A binder for this site on a cupin from Pandoraea had to satisfy mixed chemistry. Exposed strands and loops offered backbone groups for hydrogen bonding, while small hydrophobic side chains lay among charged glutamates and arginines.

The target sequence: MTASSTPSLITFAPAQAGEAIFDHPAEARRVSGNPQRVTRPFYTDALGEFDCGEWTCEPGAWCIAFGPHRQEYFSIIEGRIRISDLEGNASEFGPGDACVIPAGFEGVFEVVEPVRKHFVMFERKAT

The starting binder, a nanobody: QVQLQESGGGLVQPGGSLRLSCAASGTSYIYFVGGWYRQAPGKERELVASIILPDSTKYAESVEGRFTISRDNVKNTLYLQMNSLKPEDTAMYYCRDFLSESWGQGTQVTVSS

The predicted pose of the binder on its target:
Amino acid sequence: MTASSTPSLITFAPAQAGEAIFDHPAEARRVSGNPQRVTRPFYTDALGEFDCGEWTCEPGAWCIAFGPHRQEYFSIIEGRIRISDLEGNASEFGPGDACVIPAGFEGVFEVVEPVRKHFVMFERKAT
Amino acid sequence: QVQLQESGGGLVQPGGSLRLSCAASGTSYIYFVGGWYRQAPGKERELVASIILPDSTKYAESVEGRFTISRDNVKNTLYLQMNSLKPEDTAMYYCRDFLSESWGQGTQVTVSS
């Protein structure tokens, strides 16, 4: 079998998922509960800048603070979440909704109903 | 259901200080995230100060350097320390819990000579 110079598509089929990663929000950032989060990675580029996959989470809430080079796109497949900012403005997302969390964003991420989302995390690896 | 109780308002002379408190009940937050708002008669309610993380605070421009938001997570209480008070700070002050989106009943602050 000869190696191809053109990469194949990566689909979000369950058989193509990487090993699941289980975690919880850091204790210092937990607002309510201690929800288990599960990340199923599908693709990370060679530089580790572009990382995407599927993510699930139990109900709970925690503070998020994105650095100046980290951004996330996500779309909700199942469940419901709410994200609020430092001014107390909140947005709610259910199945079919999408969002970008831009670099520098600070707020509260709340899982209202058990959620499954597809995500893309981008972080510039500057030198 | 989250219930918020503000206290610490009152009448004070210009240049004086007050400390507002907002106690939350009906929940056991690990980390109280919220803010203080104020509303003068005939005006819209405006954000005065908010806190999410120790280093993640926001202040209205008109109060920066004079007001300080803080919290005691053990007591589920937000505080607003108000120094160098001016007549323009006269308003009903409200506490808000960002997670439940609940409001308190308000506490009046009156600054007059």

All structures and effects described here came from a predictive model and may not reflect real binding. Numbering runs sequentially along each chain, without an antibody scheme. Mutated residues always belong to the binder, and their contact partners to the target.

The first variant paired p.Lys58Arg in CDR2 with p.Phe98Ile in CDR3. Lys58 had lain against target Leu86 and formed a salt bridge with Glu87, while Phe98 had covered Gly88. With both mutations, predicted binding went down. The model could not place the binder reliably, so neither mutation could be singled out.

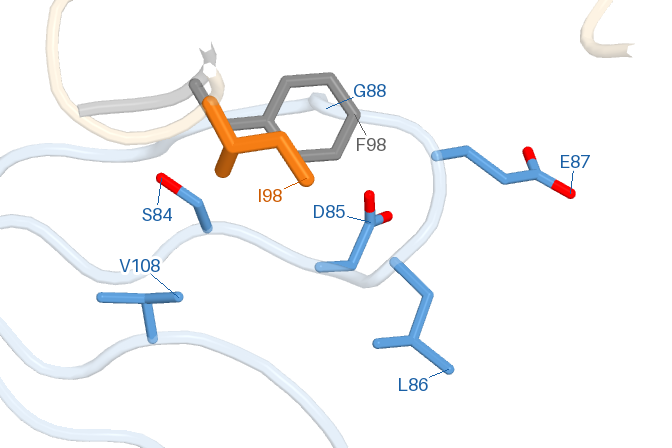
The binder's p.Phe98Ile is shown near target Leu86, Glu87 and Gly88, with the old side chain gray, the new one orange and target residues blue. These views use one predicted model apiece and draw its polar contacts as dashes; the description keeps to bonds found in a majority of the models.

In CDR3, p.Leu99Lys replaced a leucine that rested on target Ala61 and Glu110. The predicted call was reduced binding. Lysine kept both partners, added a salt bridge to Glu110, reached Val31 and hydrogen-bonded to Ser32, while binder Tyr31 shifted from Cys63 to Ala28. The new polar contacts may not have repaid the cost of stripping water from a charge.

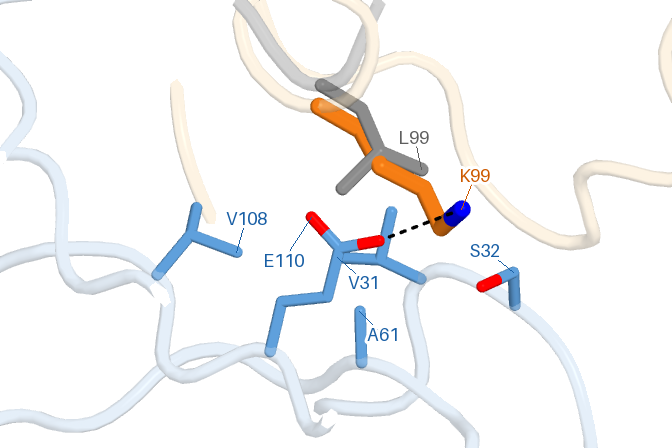
The p.Leu99Lys mutation is shown with target Ser32, Ala61 and Glu110.

Next, p.Val33Gly removed a CDR1 side chain touching target Val31 and Val108, and p.Ser56Ala removed a CDR2 hydroxyl bonded to Glu106. Predicted affinity fell sharply. No dependable binding arrangement emerged, though lost packing and a lost hydrogen bond were both plausible causes.

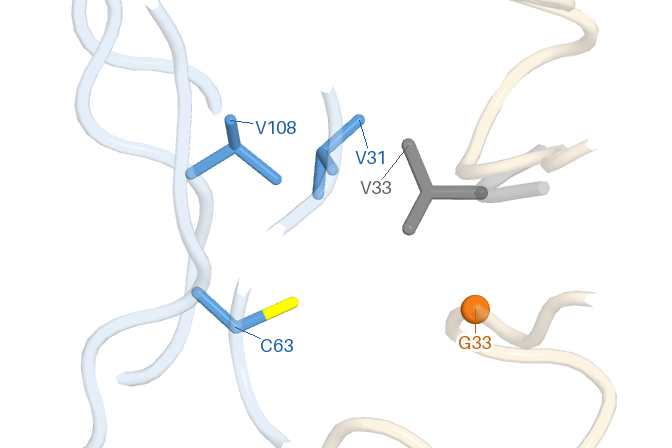
The p.Val33Gly mutation is shown with target Val31, Cys63 and Val108.

On its own, p.Phe98Arg exchanged the ring over target Gly88 for a charged chain. The prediction was a steep decline from the running best, which was still the starting design. The binder's placement was again uncertain. Glycine leaves the backbone exposed, and a flat ring probably covered it better than flexible arginine could.

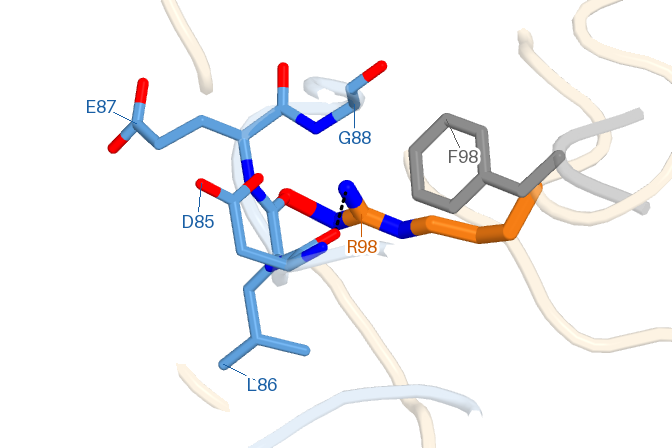
The p.Phe98Arg mutation is shown beside target Asp85 through Gly88.

In CDR1, p.Tyr29Leu changed a residue that only grazed target Val31. Modelled binding went up, and this variant became the running best. Leucine made equally little contact, but binder Ile30 gained Ser32, Leu53 gained Val31 and Pro54 gained Arg29, while Tyr31 lost Cys63 and Val33 lost Val108. The benefit was probably indirect, arising from how the loops settled.

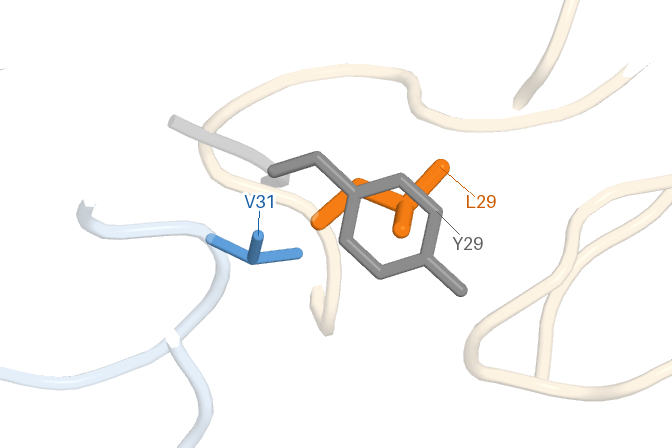
The p.Tyr29Leu mutation is shown with target Val31.

The CDR2 mutation p.Ile52Val shortened a side chain nestled against target Cys63, Leu86, Glu106 and Gly107. It was predicted to weaken binding. Valine retained only Leu86 and Gly107, suggesting that one carbon fewer left this patch underfilled.

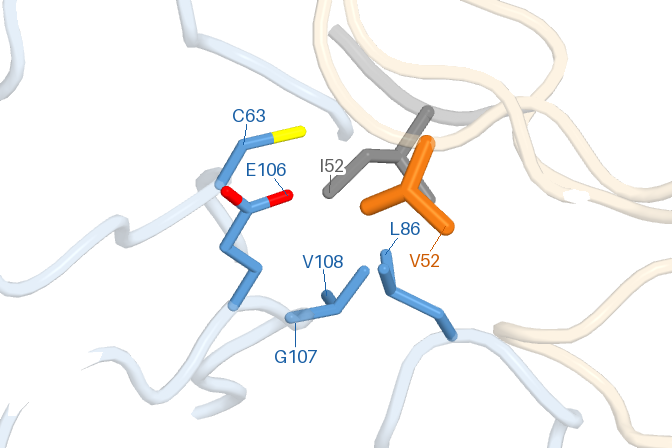
The p.Ile52Val mutation is shown among target Cys63, Leu86, Glu106 and Gly107.

Another variant combined p.Leu29Glu, at the faint contact with target Val31, and p.Ser56Leu, at the hydrogen bond to Glu106. Expected affinity roughly held, and the running best was retained. Glutamate remained peripheral, while leucine leaned on Ala65 and Glu106. That packing may have offset the missing hydrogen bond and the contacts lost by binder Ile52, Leu53 and Pro54.

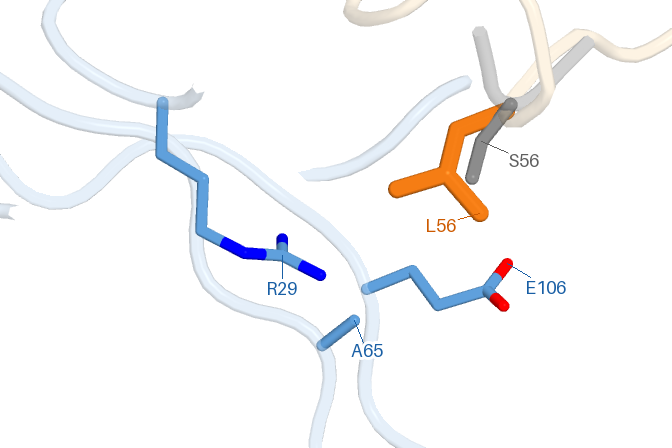
The p.Ser56Leu mutation is shown with target Arg29, Ala65 and Glu106.

With p.Leu53Ser, CDR2 gave up a side chain touching target Arg29, Val31 and Cys63. The model showed no real departure from the running best, which stayed in place. Serine found no lasting partner, but binder Val33 and Ile52 both picked up Val108, perhaps compensating.

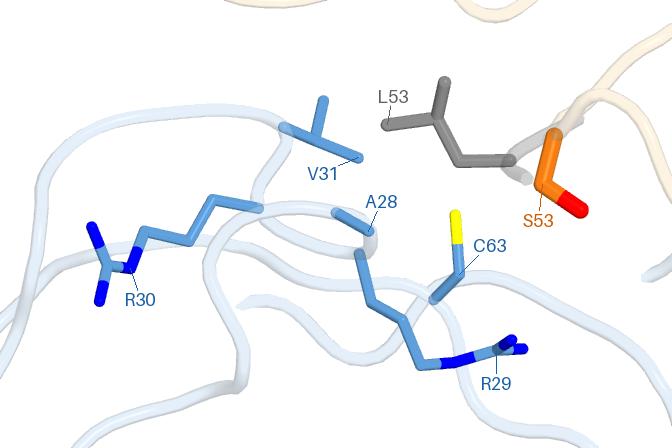
The p.Leu53Ser mutation is shown with target Arg29, Val31 and Cys63.

Then p.Tyr31Asn was combined with p.Ile52Leu. Tyr31 had by now only brushed target Arg30 and Val31, whereas Ile52 still met Cys63, Leu86, Glu106 and Gly107. Computed binding went up, making this the running best. Asn31 hydrogen-bonded to the backbone of Arg30 and paired main chain to main chain with Val31, and Leu52 kept all four partners. The new bonds offered a likely explanation, although either mutation could have contributed.

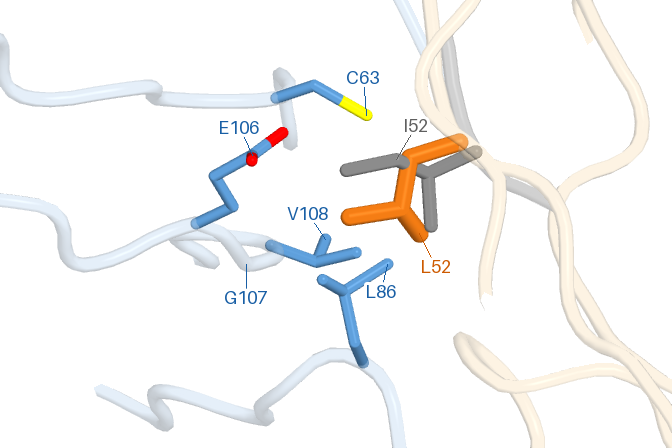
The p.Ile52Leu mutation is shown among target Cys63, Leu86, Glu106 and Gly107.

The mutation p.Asn31Arg altered that newly bonded position, alongside p.Arg96Ile at a CDR3 residue hydrogen-bonded to the backbone of target Gly88. The predicted call was greatly reduced binding. Arg31 preserved the bonds to Arg30 and Val31 and added one to the Glu27 backbone, but Ile96 had no persistent contact. This pointed toward the lost Gly88 bond without isolating it.

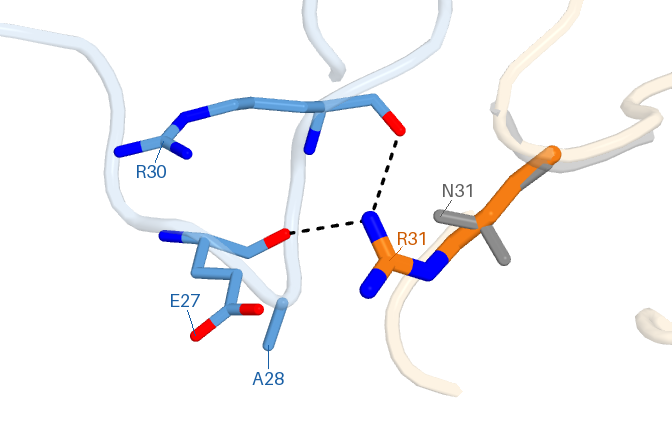
The p.Asn31Arg mutation is shown with target Glu27, Ala28 and Arg30.

Next came p.Leu52Ile, reversing the earlier swap at the patch around target Cys63 and Leu86, with p.Glu101Thr, at a CDR3 salt bridge to Arg82. Predicted affinity fell. Isoleucine missed Cys63, threonine left Arg82 without that partner, and binder Asn31 lost its main-chain bond to Val31. Any of these losses could have mattered.

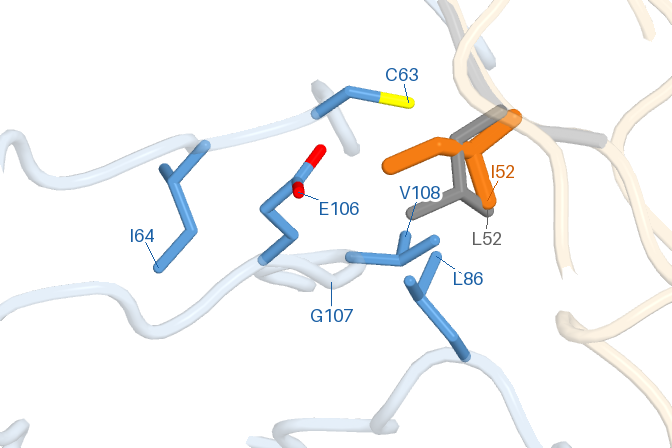
The p.Leu52Ile mutation is shown with target Cys63, Leu86, Glu106 and Gly107.

Two aromatic rings entered CDR1 through p.Leu29Phe and p.Asn31Phe. Leu29 had skimmed target Val31, and Asn31 had bonded to the backbone of Arg30 and Val31. The model indicated a large decline from the running best. Phe29 settled on Val31 and Phe31 spread across Arg29, Arg30, Val31 and Cys63, but both hydrogen bonds disappeared. Extra packing seemed a poor substitute for satisfying backbone polar groups.

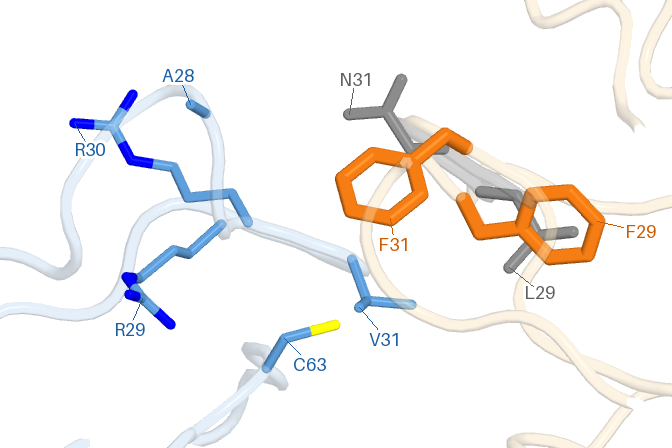
The p.Asn31Phe and p.Leu29Phe mutations are shown with target Arg29, Arg30, Val31 and Cys63.

In the same loop, p.Leu29Asp accompanied p.Ile30Tyr. Leu29 had hardly met target Val31, while Ile30 had bonded to its backbone and rested on Ser32 and Gly33. Predicted binding went up, and this variant became the running best. Asp29 only brushed Val31, Ser32 and Gly33, Tyr30 only brushed Val31, and binder Leu99 regained Ala61. These sparse contacts did not explain the gain.

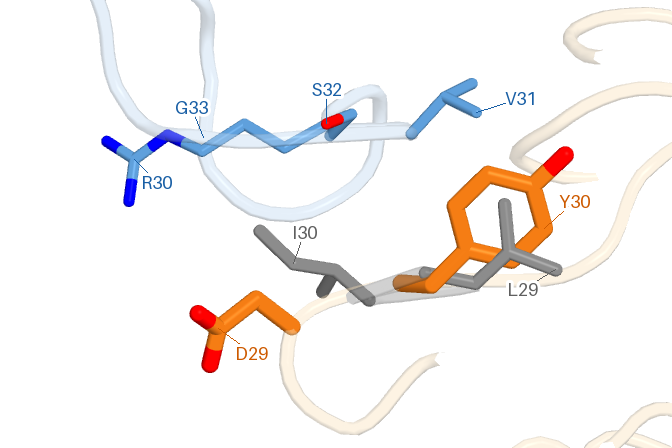
The p.Ile30Tyr and p.Leu29Asp mutations are shown beside target Arg30 through Gly33.

In CDR2, p.Pro54Ala replaced a proline lying against target Arg29. The predicted call was much weaker binding. Alanine just reached Ala28, while binder Leu52 lost Cys63 and Glu106, and Leu99 lost Ala61. Proline restricts the backbone, so it had probably helped to position its neighbors.

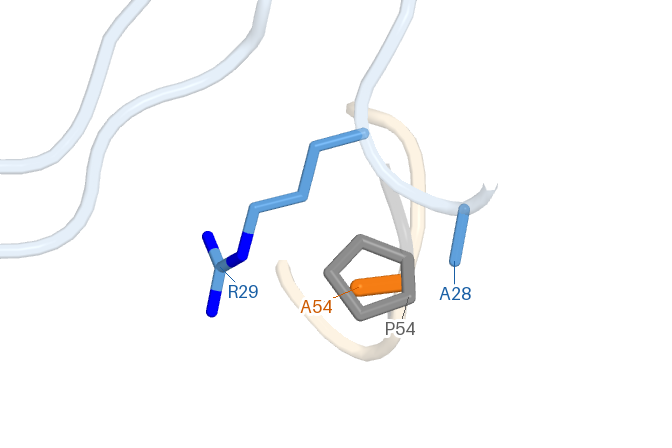
The p.Pro54Ala mutation is shown with target Ala28 and Arg29.

The pair p.Val33Ile and p.Phe98Trp enlarged residues that touched, respectively, target Val31 and the stretch from Leu86 to Gly88. Modelled affinity fell steeply. Both kept their partners, but binder Tyr37 and Arg96 lost their hydrogen bonds to the backbone of Glu87 and Gly88. The added bulk may have pushed those groups apart.

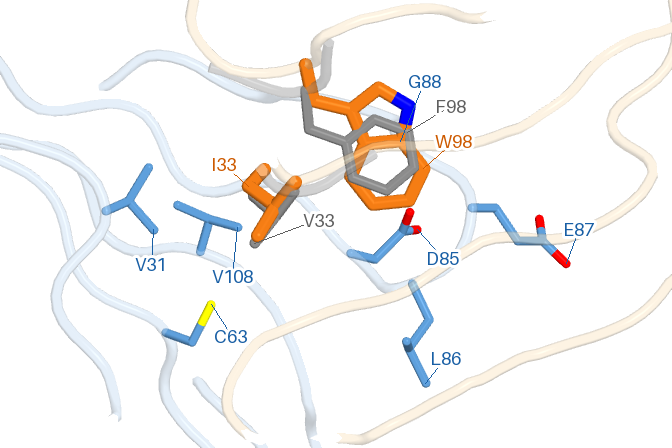
The p.Phe98Trp and p.Val33Ile mutations are shown with target Val31, Leu86, Glu87 and Gly88.

In CDR2, p.Pro54Leu and p.Ser56Arg changed the residues contacting target Arg29 and Glu106, respectively. The prediction was a marked decline from the running best. Leu54 touched Ala28 and Arg29, and Arg56 formed a salt bridge with Glu106, yet binder Leu99 lost Ala61. Losing proline's rigidity would fit the alanine result, though arginine could have shared the blame.

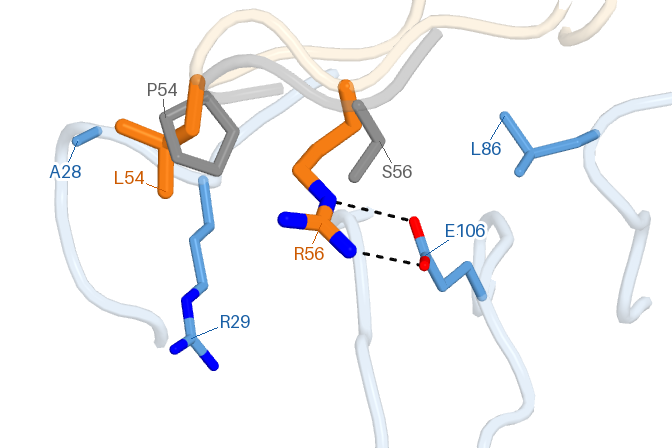
The p.Ser56Arg and p.Pro54Leu mutations are shown with target Ala28, Arg29 and Glu106.

The best design overall carried p.Tyr29Asp, p.Ile30Tyr, p.Tyr31Asn and p.Ile52Leu. It was predicted to bind far better than the starting nanobody, with a confidently modelled interface.

Its sequence: QVQLQESGGGLVQPGGSLRLSCAASGTSDYNFVGGWYRQAPGKERELVASILLPDSTKYAESVEGRFTISRDNVKNTLYLQMNSLKPEDTAMYYCRDFLSESWGQGTQVTVSS

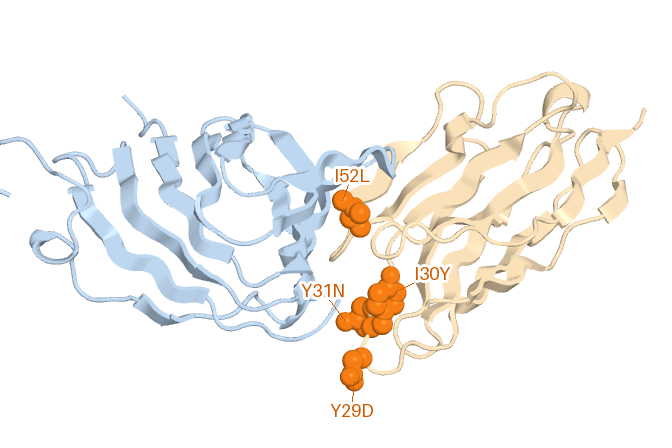
The final complex is shown with the target pale blue, the binder pale orange and side chains differing from the start as orange spheres.

For this target, the predictions favored backbone hydrogen bonds supported by closely fitted hydrophobic groups. Binder Ser50, Tyr37 and Arg96 bonded to the backbone of target Leu86, Glu87 and Gly88, respectively, with Leu47 and the Lys58 salt bridge also engaging Glu87. A hydrogen-bonding side chain at binder position 31 suited the backbone around target Arg30. The preferred nonpolar residues on the binder were valine at 33, leucine at 52 and 99, a rigid proline at 54 and phenylalanine at 98. Positions 29 and 53 appeared more tolerant, as did 56 toward leucine.

The predictions argued against shortening position 52, replacing Pro54 or putting a positive charge at 98 or 99. They also disfavored variants that gained bulk while losing backbone hydrogen bonds, and a new salt bridge was no assurance of better predicted binding.